The target is a haloacid dehalogenase from Actinopolyspora.

Target sequence: MRTALSALVTDYGGVLDDHGTEQPGARAPLLVRLGELRERGVATALLSNGNSVPPEVADAGVLDVMVLSAEVGTSKPDPAIYHLTAEFLGVSPRNCVFVDDVARNVSAAVRTGMVGVLHRDVASTLDELAVLFE

Starting binder sequence: MDEVLEYVLEQIEELQGDDSYEVDEEDTDDEYEIIVINKEKGKRVVLVVDKEDDVIYIKSNNDDDGSGTKTNDGEIIMKVILKKLQ

Folding the sequences together gives this model.
């Protein structure tokens, strides 16, 4: 049986709010890509150590699950929050791609079985996601 | 990690049965790199074994150190390598 990547878990800060070279009024490119993947049947989650979800993300209709550390009582890089996120999505960690701009959070995701992508810039992250989900 | 690397090296060796592929290795203080080249398509991919963190990843197209796809799943590693070599 081949391993199937069927979920995308992403941070907000430094990832979904990264506009790259786009004007401030345009939707962030990774938020657009998240919606495109969701329309293709990829399960989508936000996993944030923050307290809240910005309205432009919450209202975009691109997330199946939102996990905030303040609400669940654990945080990245604790393995528990990655397992909890996959559970809420109804998938195994091994089916998840995890994107974050903090290296230790990415490494922790990999240790739970997820595929990690360290976000450095929009173009590189979009390229990696295209390879992983195509 | 050693089991995953052995699997990936075996798969790369099988790929070399096709003369269009070249494989180079570079061993530095911090990293062991495997470079796979598809000469027919003019594509290359770099697999990195980080000696300190004991982590395998495939470099992004932008040649940034430490970036790219990280996974302990040898089948996903090979999927990414093969897709990048197409």

All structures and outcomes described here are computed predictions, and none comes from an experiment.

## Round 1: Ile76Val

The binder's Ile76, in its second helix, rests against the target's Thr3, Leu5 and Val115. Shortening it to valine leaves predicted affinity about the same. Val76 reaches only Val115, so the other contacts seem dispensable, and the starting design stays.

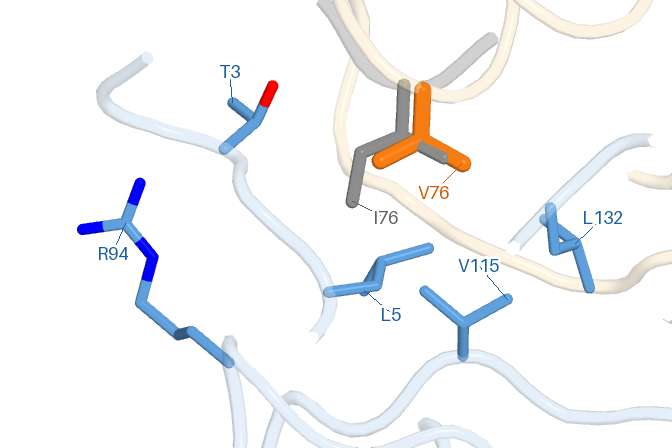
Ile76Val near the target's Thr3, Leu5 and Val115, with the old side chain gray, the new one orange and target residues blue. Here and below, any dashes link polar atoms that lie close in one sampled model; a bond that most other predictions lack is treated as absent in the text.

## Round 2: Glu75Gln, Lys79Glu, Val80Ile

In the same helix, Glu75 grazes the target's N-terminus, Lys79 hydrogen-bonds to the backbone of target Leu132, and Val80 lies against target Val131. The modelled interface holds level, and the replacements are set aside. Gln75 makes no lasting contact, Glu79 loses the hydrogen bond, and Ile80 adds Leu132 to its packing. Gains and losses may cancel.

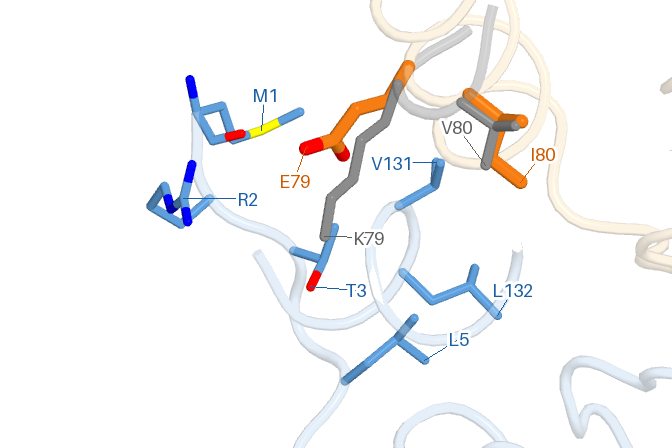
Lys79Glu and Val80Ile with the target's N-terminal residues, Val131 and Leu132.

## Round 3: Asp65Leu

The binder's loop residue Asp65 hydrogen-bonds through its backbone to the target's Arg120. With leucine there, expected affinity hardly moves, and aspartate stays. Leu65 keeps the bond and adds packing on target Asp121. A backbone interaction can survive a very different side chain, which probably explains the tolerance.

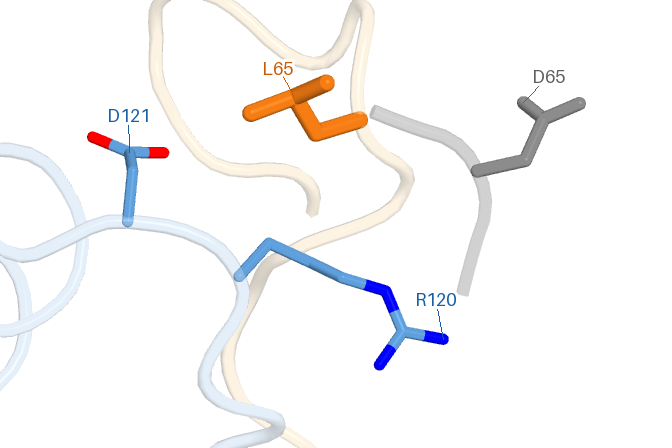
Asp65Leu beside the target's Arg120 and Asp121, with the old binder laid onto the new pose.

## Round 4: Asp65Asn, Val80Ala, Lys84Arg

Binder Asp65 bonds to target Arg120, Val80 packs against target Val131, and Lys84 forms a salt bridge with target Glu128. Together, the replacements are expected to reduce affinity sharply and are discarded. Asn65 keeps its bond, and Arg84 pairs with target Asp127 and Glu128 while touching Val131, but Ala80 scarcely reaches Val131. Lost hydrophobic packing is a plausible cause, though it is not isolated.

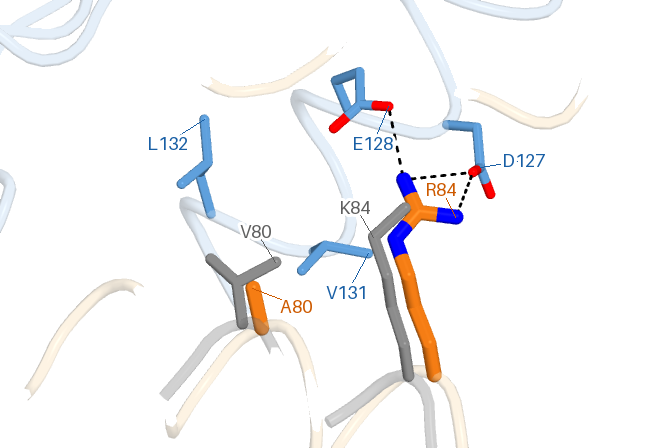
Val80Ala and Lys84Arg facing the target's Asp127, Glu128, Val131 and Leu132.

## Round 5: Glu75Gln

The binder's Glu75, which skims the target's first three residues, is now replaced alone. The modelled interface is essentially unchanged, so glutamate remains. Gln75 just brushes target Arg2, suggesting that charge matters little at this edge.

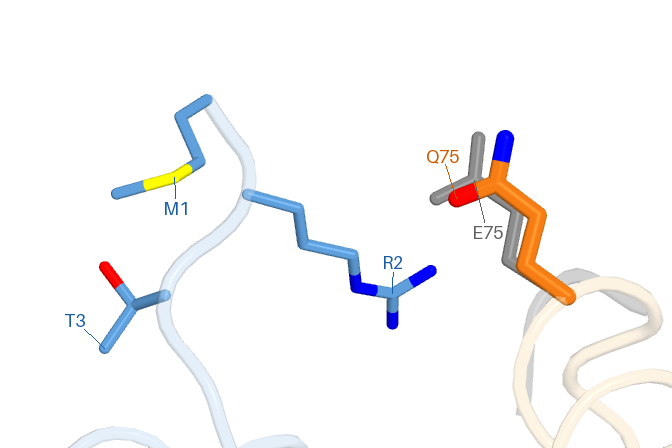
Glu75Gln near the target's Met1, Arg2 and Thr3.

## Round 6: Lys83Val

Near the end of the binder's second helix, Lys83 lies against target Val131 and hydrogen-bonds to the backbones of Val131 and Glu134. Valine makes no clear difference to predicted affinity and is not adopted. It packs against both residues without the hydrogen bonds, which may be worth little where water competes for them.

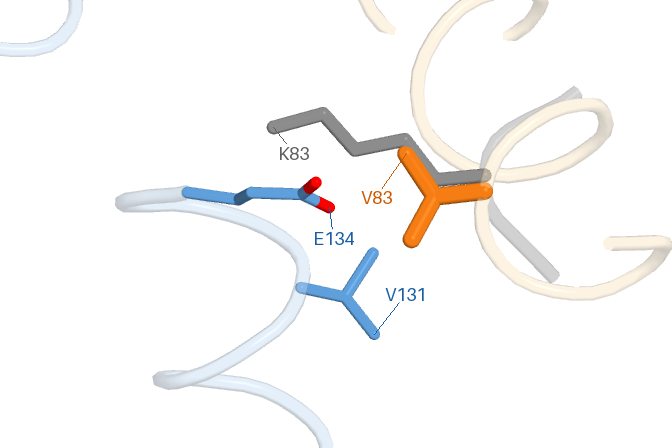
Lys83Val beside the target's Val131 and Glu134.

## Round 7: Val80Arg

Arginine replaces the binder's Val80, which sits against the target's Val131. The modelled interface deteriorates severely, and valine stays. No reliable bound arrangement emerges, so there are no new contacts to interpret. A long, charged side chain probably fits poorly against this hydrophobic patch.

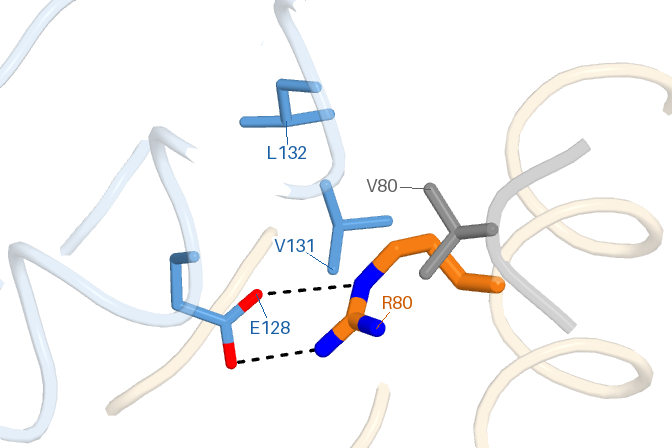
Val80Arg with the target's Glu128, Val131 and Leu132.

## Round 8: Lys70Glu

Lys70, in the binder's fifth strand, pairs backbone to backbone with Gly116 in a target strand. Replacing it with glutamate is expected to enhance affinity, and this becomes the best design so far. Glu70 keeps the pairing, hydrogen-bonds to target Ser107, and packs against Ser107 and Val110. Binder Gly68 also pairs with target Leu118, extending the joined strands. The benefit could come from these contacts or from removing a poorly suited lysine.

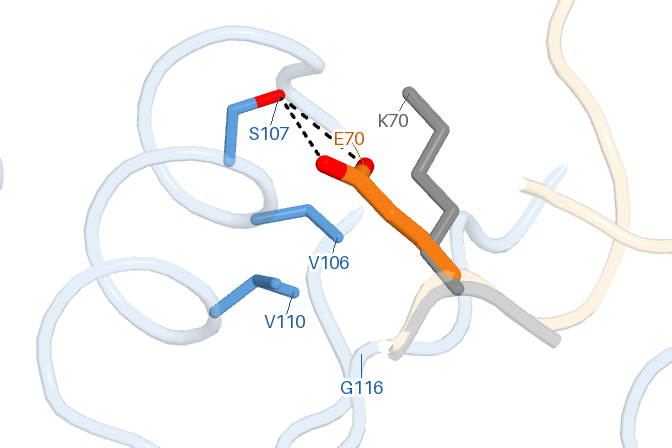
Lys70Glu among the target's Val106, Ser107, Val110 and Gly116.

## Round 9: Lys83Arg

In the design carrying Glu70, binder Lys83 packs against target Val131 and Glu134 and forms a salt bridge with the latter. Arginine leaves predicted affinity where it was and is not kept. It preserves those contacts and adds a hydrogen bond to the Val131 backbone. This position appears permissive.

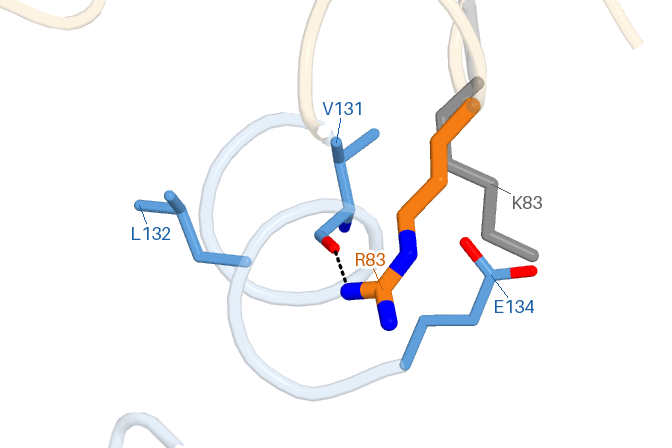
Lys83Arg next to the target's Val131, Leu132 and Glu134.

## Round 10: Ser60Tyr

The binder's loop residue Ser60 only lightly touches target Ser124 and Glu128. With tyrosine, the modelled interface deteriorates greatly, so serine remains. Tyr60 packs against Glu128 and hydrogen-bonds to it, but binder Gly68 loses its pairing with target Leu118, and binder Thr69 leaves target Leu132. The bulky ring may push the neighboring strand out of place.

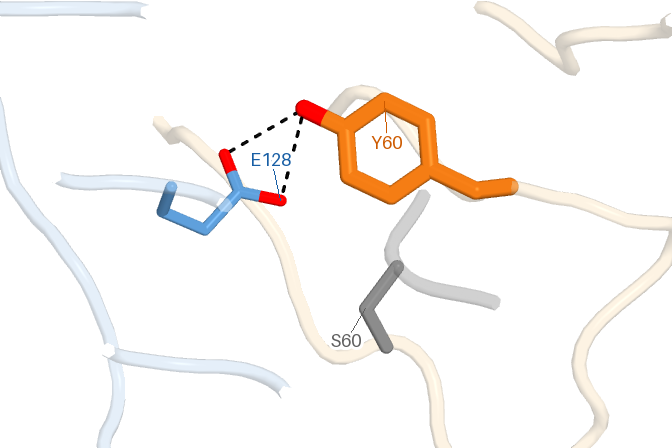
Ser60Tyr beside the target's Glu128, with the old binder laid onto the new pose.

## Round 11: Lys59Asn, Asp73Tyr, Val80Phe

Binder Lys59 grazes target Glu128, Asp73 has no persistent partner, and Val80 rests on target Val131. The combination is expected to reduce affinity and is dropped. Asn59 makes no stable contact, while Tyr73 reaches target Arg94, Gly113 and Val115, and Phe80 spreads over Glu128, Val131 and Leu132. However, binder Thr69 loses its packing and Lys84 its salt bridge. The added bulk may displace useful contacts, though no single replacement can be blamed.

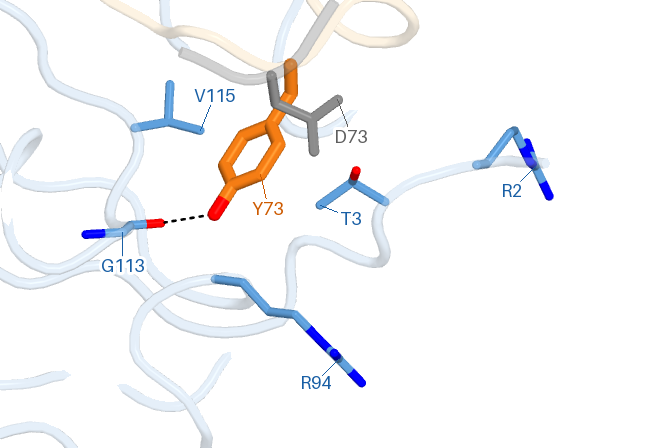
Asp73Tyr near the target's Arg94, Gly113 and Val115.

## Round 12: Glu75Arg

This replacement reverses the charge of binder Glu75, which skirts the target's Met1 and Arg2. Predicted affinity is much as before, and glutamate stays. Arg75 makes only glancing contact with Arg2, again suggesting a position too peripheral for charge to count.

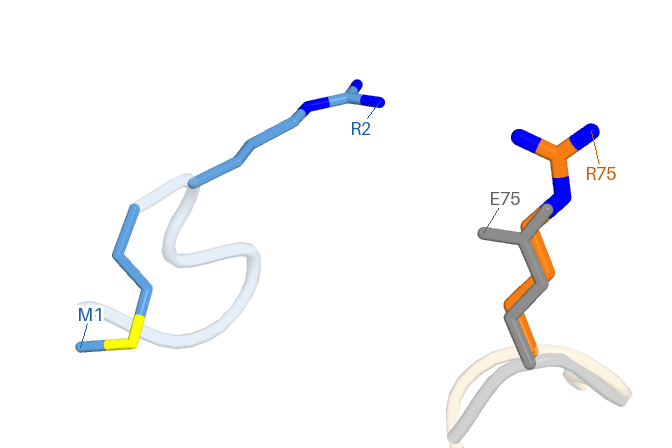
Glu75Arg near the target's Met1 and Arg2.

## Round 13: Thr69Glu

Thr69, in the binder's pairing strand, hydrogen-bonds to target Glu128 and packs against target Leu132. Glutamate is expected to reduce affinity drastically and is rejected. It still touches both residues but brings a negative charge close to Glu128, and binder Gly68 loses its pairing with target Leu118. Repulsion probably unsettles the strand.

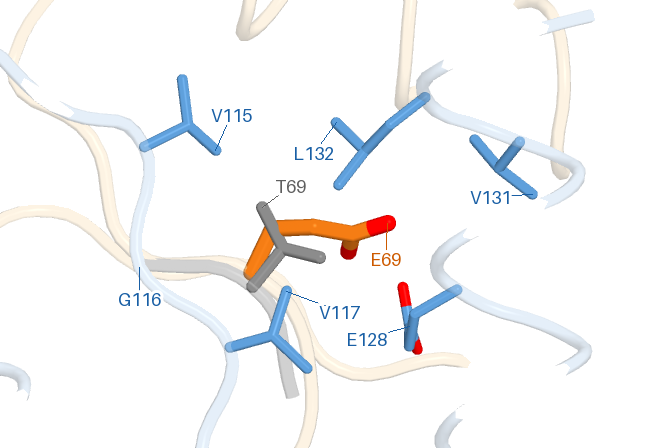
Thr69Glu with the target's Val115 to Val117, Glu128, Val131 and Leu132.

## Round 14: Gln11Lys, Asp64Pro, Glu70Ala

Binder Gln11 has no steady contact, Asp64 brushes target Arg120, and Glu70 engages target Ser107, Val110 and Gly116. The modelled interface stays about level, and the replacements are not retained. Lys11 and Pro64 find no lasting partners, while Ala70 pairs with and packs against Gly116. Binder Asp53 and Val55 pick up Ser107, so either they compensate or the glutamate's side-chain contacts were never essential.

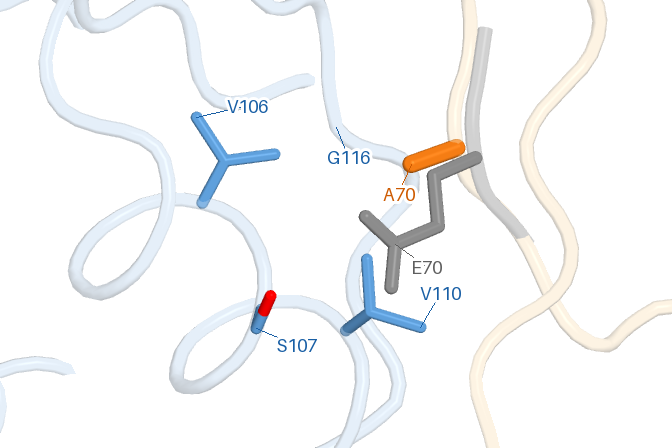
Glu70Ala among the target's Val106, Ser107, Val110 and Gly116.

## Round 15: Glu70Tyr

Tyrosine now replaces binder Glu70, with its side chain on target Ser107 and Val110 and its backbone paired to Gly116. The modelled interface improves, making this the best design so far. Tyr70 preserves the pairing and packs against target Val106, Gly116 and Leu118. Glycine has no side chain, so the ring probably fills the space above it between hydrophobic neighbors. Binder Ser60 and Asn61 also gain hydrogen bonds to target Glu128 and Ser124, respectively.

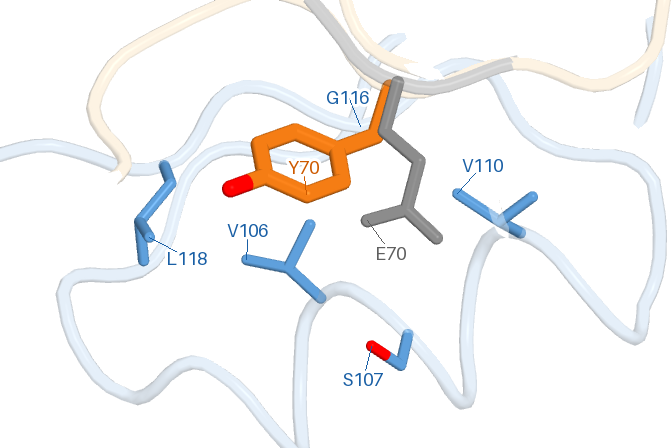
Glu70Tyr with the target's Val106, Ser107, Val110, Gly116 and Leu118.

## Round 16: Ser60Glu, Thr69Ala, Tyr70Phe

Binder Ser60 and Thr69 both hydrogen-bond to target Glu128, Thr69 also touches target Leu132, and Tyr70 covers target Val106, Gly116 and Leu118. Predicted affinity falls steeply, and the replacements are discarded. Phe70 reproduces the tyrosine's contacts, but Glu60 has no stable partner, Ala69 hardly reaches the target, and binder Gly68 loses its strand pairing. Positions 60 and 69 are therefore the likelier culprits, although the effects are not separated.

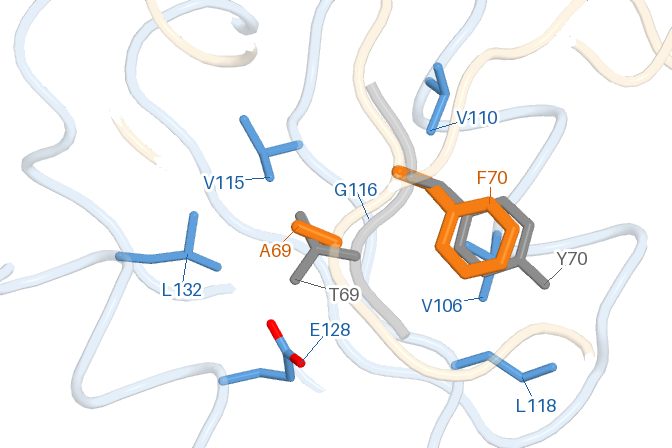
Thr69Ala and Tyr70Phe with the target's Val106, Gly116, Leu118, Glu128 and Leu132.

## Round 17: Asn62Glu, Gly68Gln, Thr69Ile

Binder Asn62 has no regular contact, Gly68 pairs with target Leu118, and Thr69 bonds to target Glu128 while touching Leu132. These replacements are expected to enhance affinity and join Tyr70 in the best design so far. Glu62 stays unengaged, Gln68 keeps the pairing, and Ile69 packs against Glu128 and Leu132 without the hydrogen bond. Binder Asp53 and Val55 gain contacts along target Ser107, Val110 and Arg111, while Ser60 and Asn61 lose their hydrogen bonds. Isoleucine may pack better, and glutamine favors a strand more than glycine does, but the credit belongs to the group.

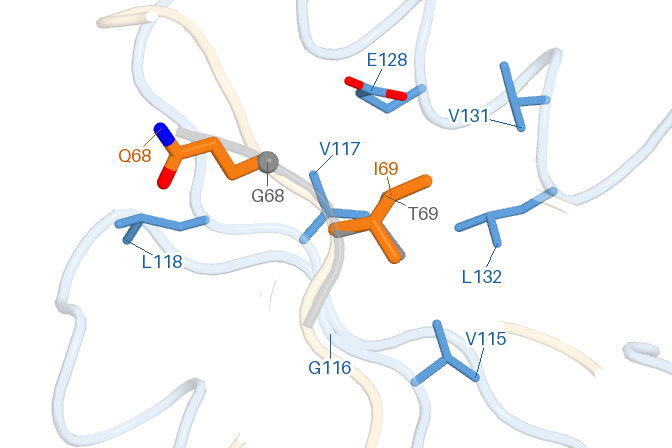
Gly68Gln and Thr69Ile along the target's Val115 to Leu118, near Glu128 and Leu132.

## Round 18: Ile76Met

Binder Ile76 now lies against the target's Leu5 and Val115. Methionine brings no appreciable change in expected affinity, so isoleucine stays. Met76 touches the same residues, suggesting that this patch accepts hydrophobic side chains of several shapes.

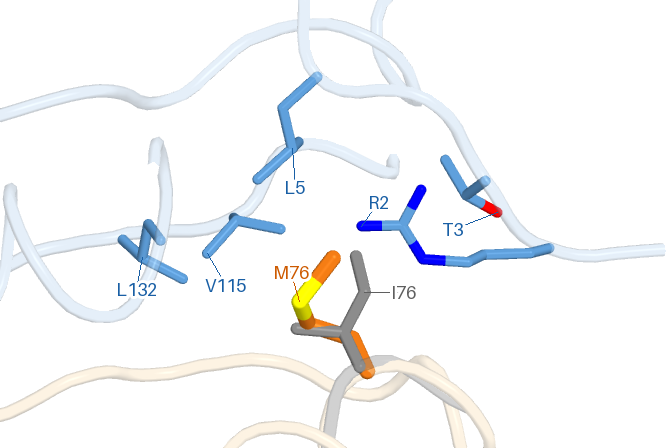
Ile76Met beside the target's Leu5 and Val115.

## Round 19: Tyr32His

Tyr32, in the binder's second strand, has no sustained contact with the target. The modelled interface is indifferent to histidine, which is not kept. His32 is equally unengaged, as fits a position away from the binding surface.

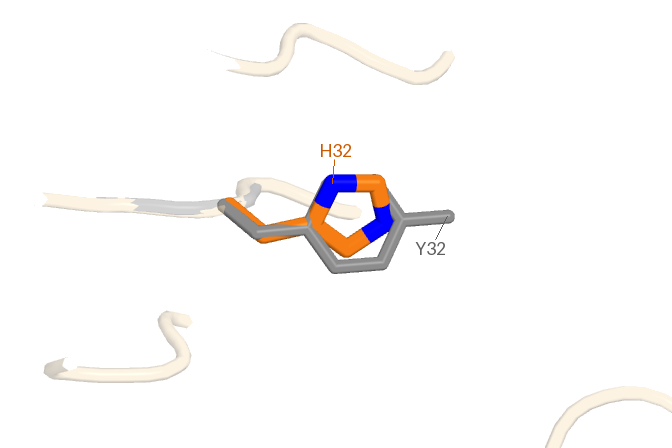
Tyr32His, with no target residue close enough to be drawn.

## What the predictions favor

The best design overall comes from round 17 and carries Asn62Glu, Gly68Gln, Thr69Ile and Lys70Tyr. Its interface is modelled with confidence, and its predicted affinity is far above that of the starting design.

Final binder sequence: MDEVLEYVLEQIEELQGDDSYEVDEEDTDDEYEIIVINKEKGKRVVLVVDKEDDVIYIKSNEDDDGSQIYTNDGEIIMKVILKKLQ

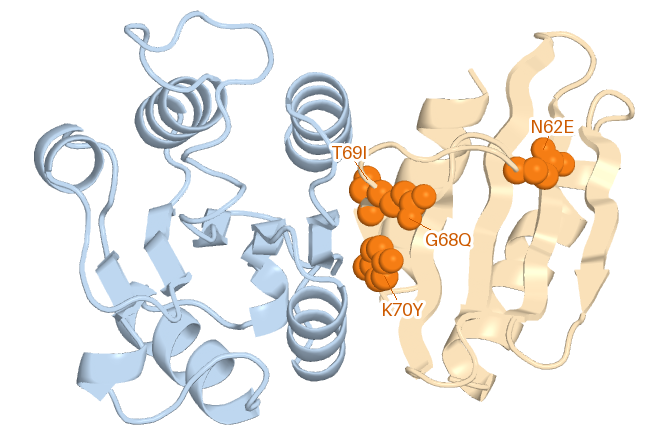
The final complex, with the target pale blue, the binder pale orange and side chains that differ from the start as orange spheres.

The predictions favor a binder strand whose positions 68 and 70 pair with the target's Leu118 and Gly116. Position 70 does best with tyrosine, its ring lying between target Val106 and Leu118. Position 69 suits an uncharged, branched side chain, threonine or isoleucine, against target Glu128 and Leu132. Just before the strand, binder Ser67 hydrogen-bonds to target Arg120, Asp121, Ser124 and Thr125 in the final model, though it is never varied.

The binder's second helix appears to need a medium-sized hydrophobic residue at 80, against target Val131. Position 76 accepts several hydrophobic side chains near target Val115, and Lys84 supplies a salt bridge to target Glu128. Binder positions 65, 75 and 83 are tolerant.

The models argue against negative charge at binder position 69, a bulky ring at 60 and arginine at 80. Alanine at 69 or 80, glutamate at 60 and phenylalanine at 80 are also suspect, though each appears only in combination. Above all, the predictions favor preserving the strand pairing and the hydrophobic packing beside it over adding contacts at the rim.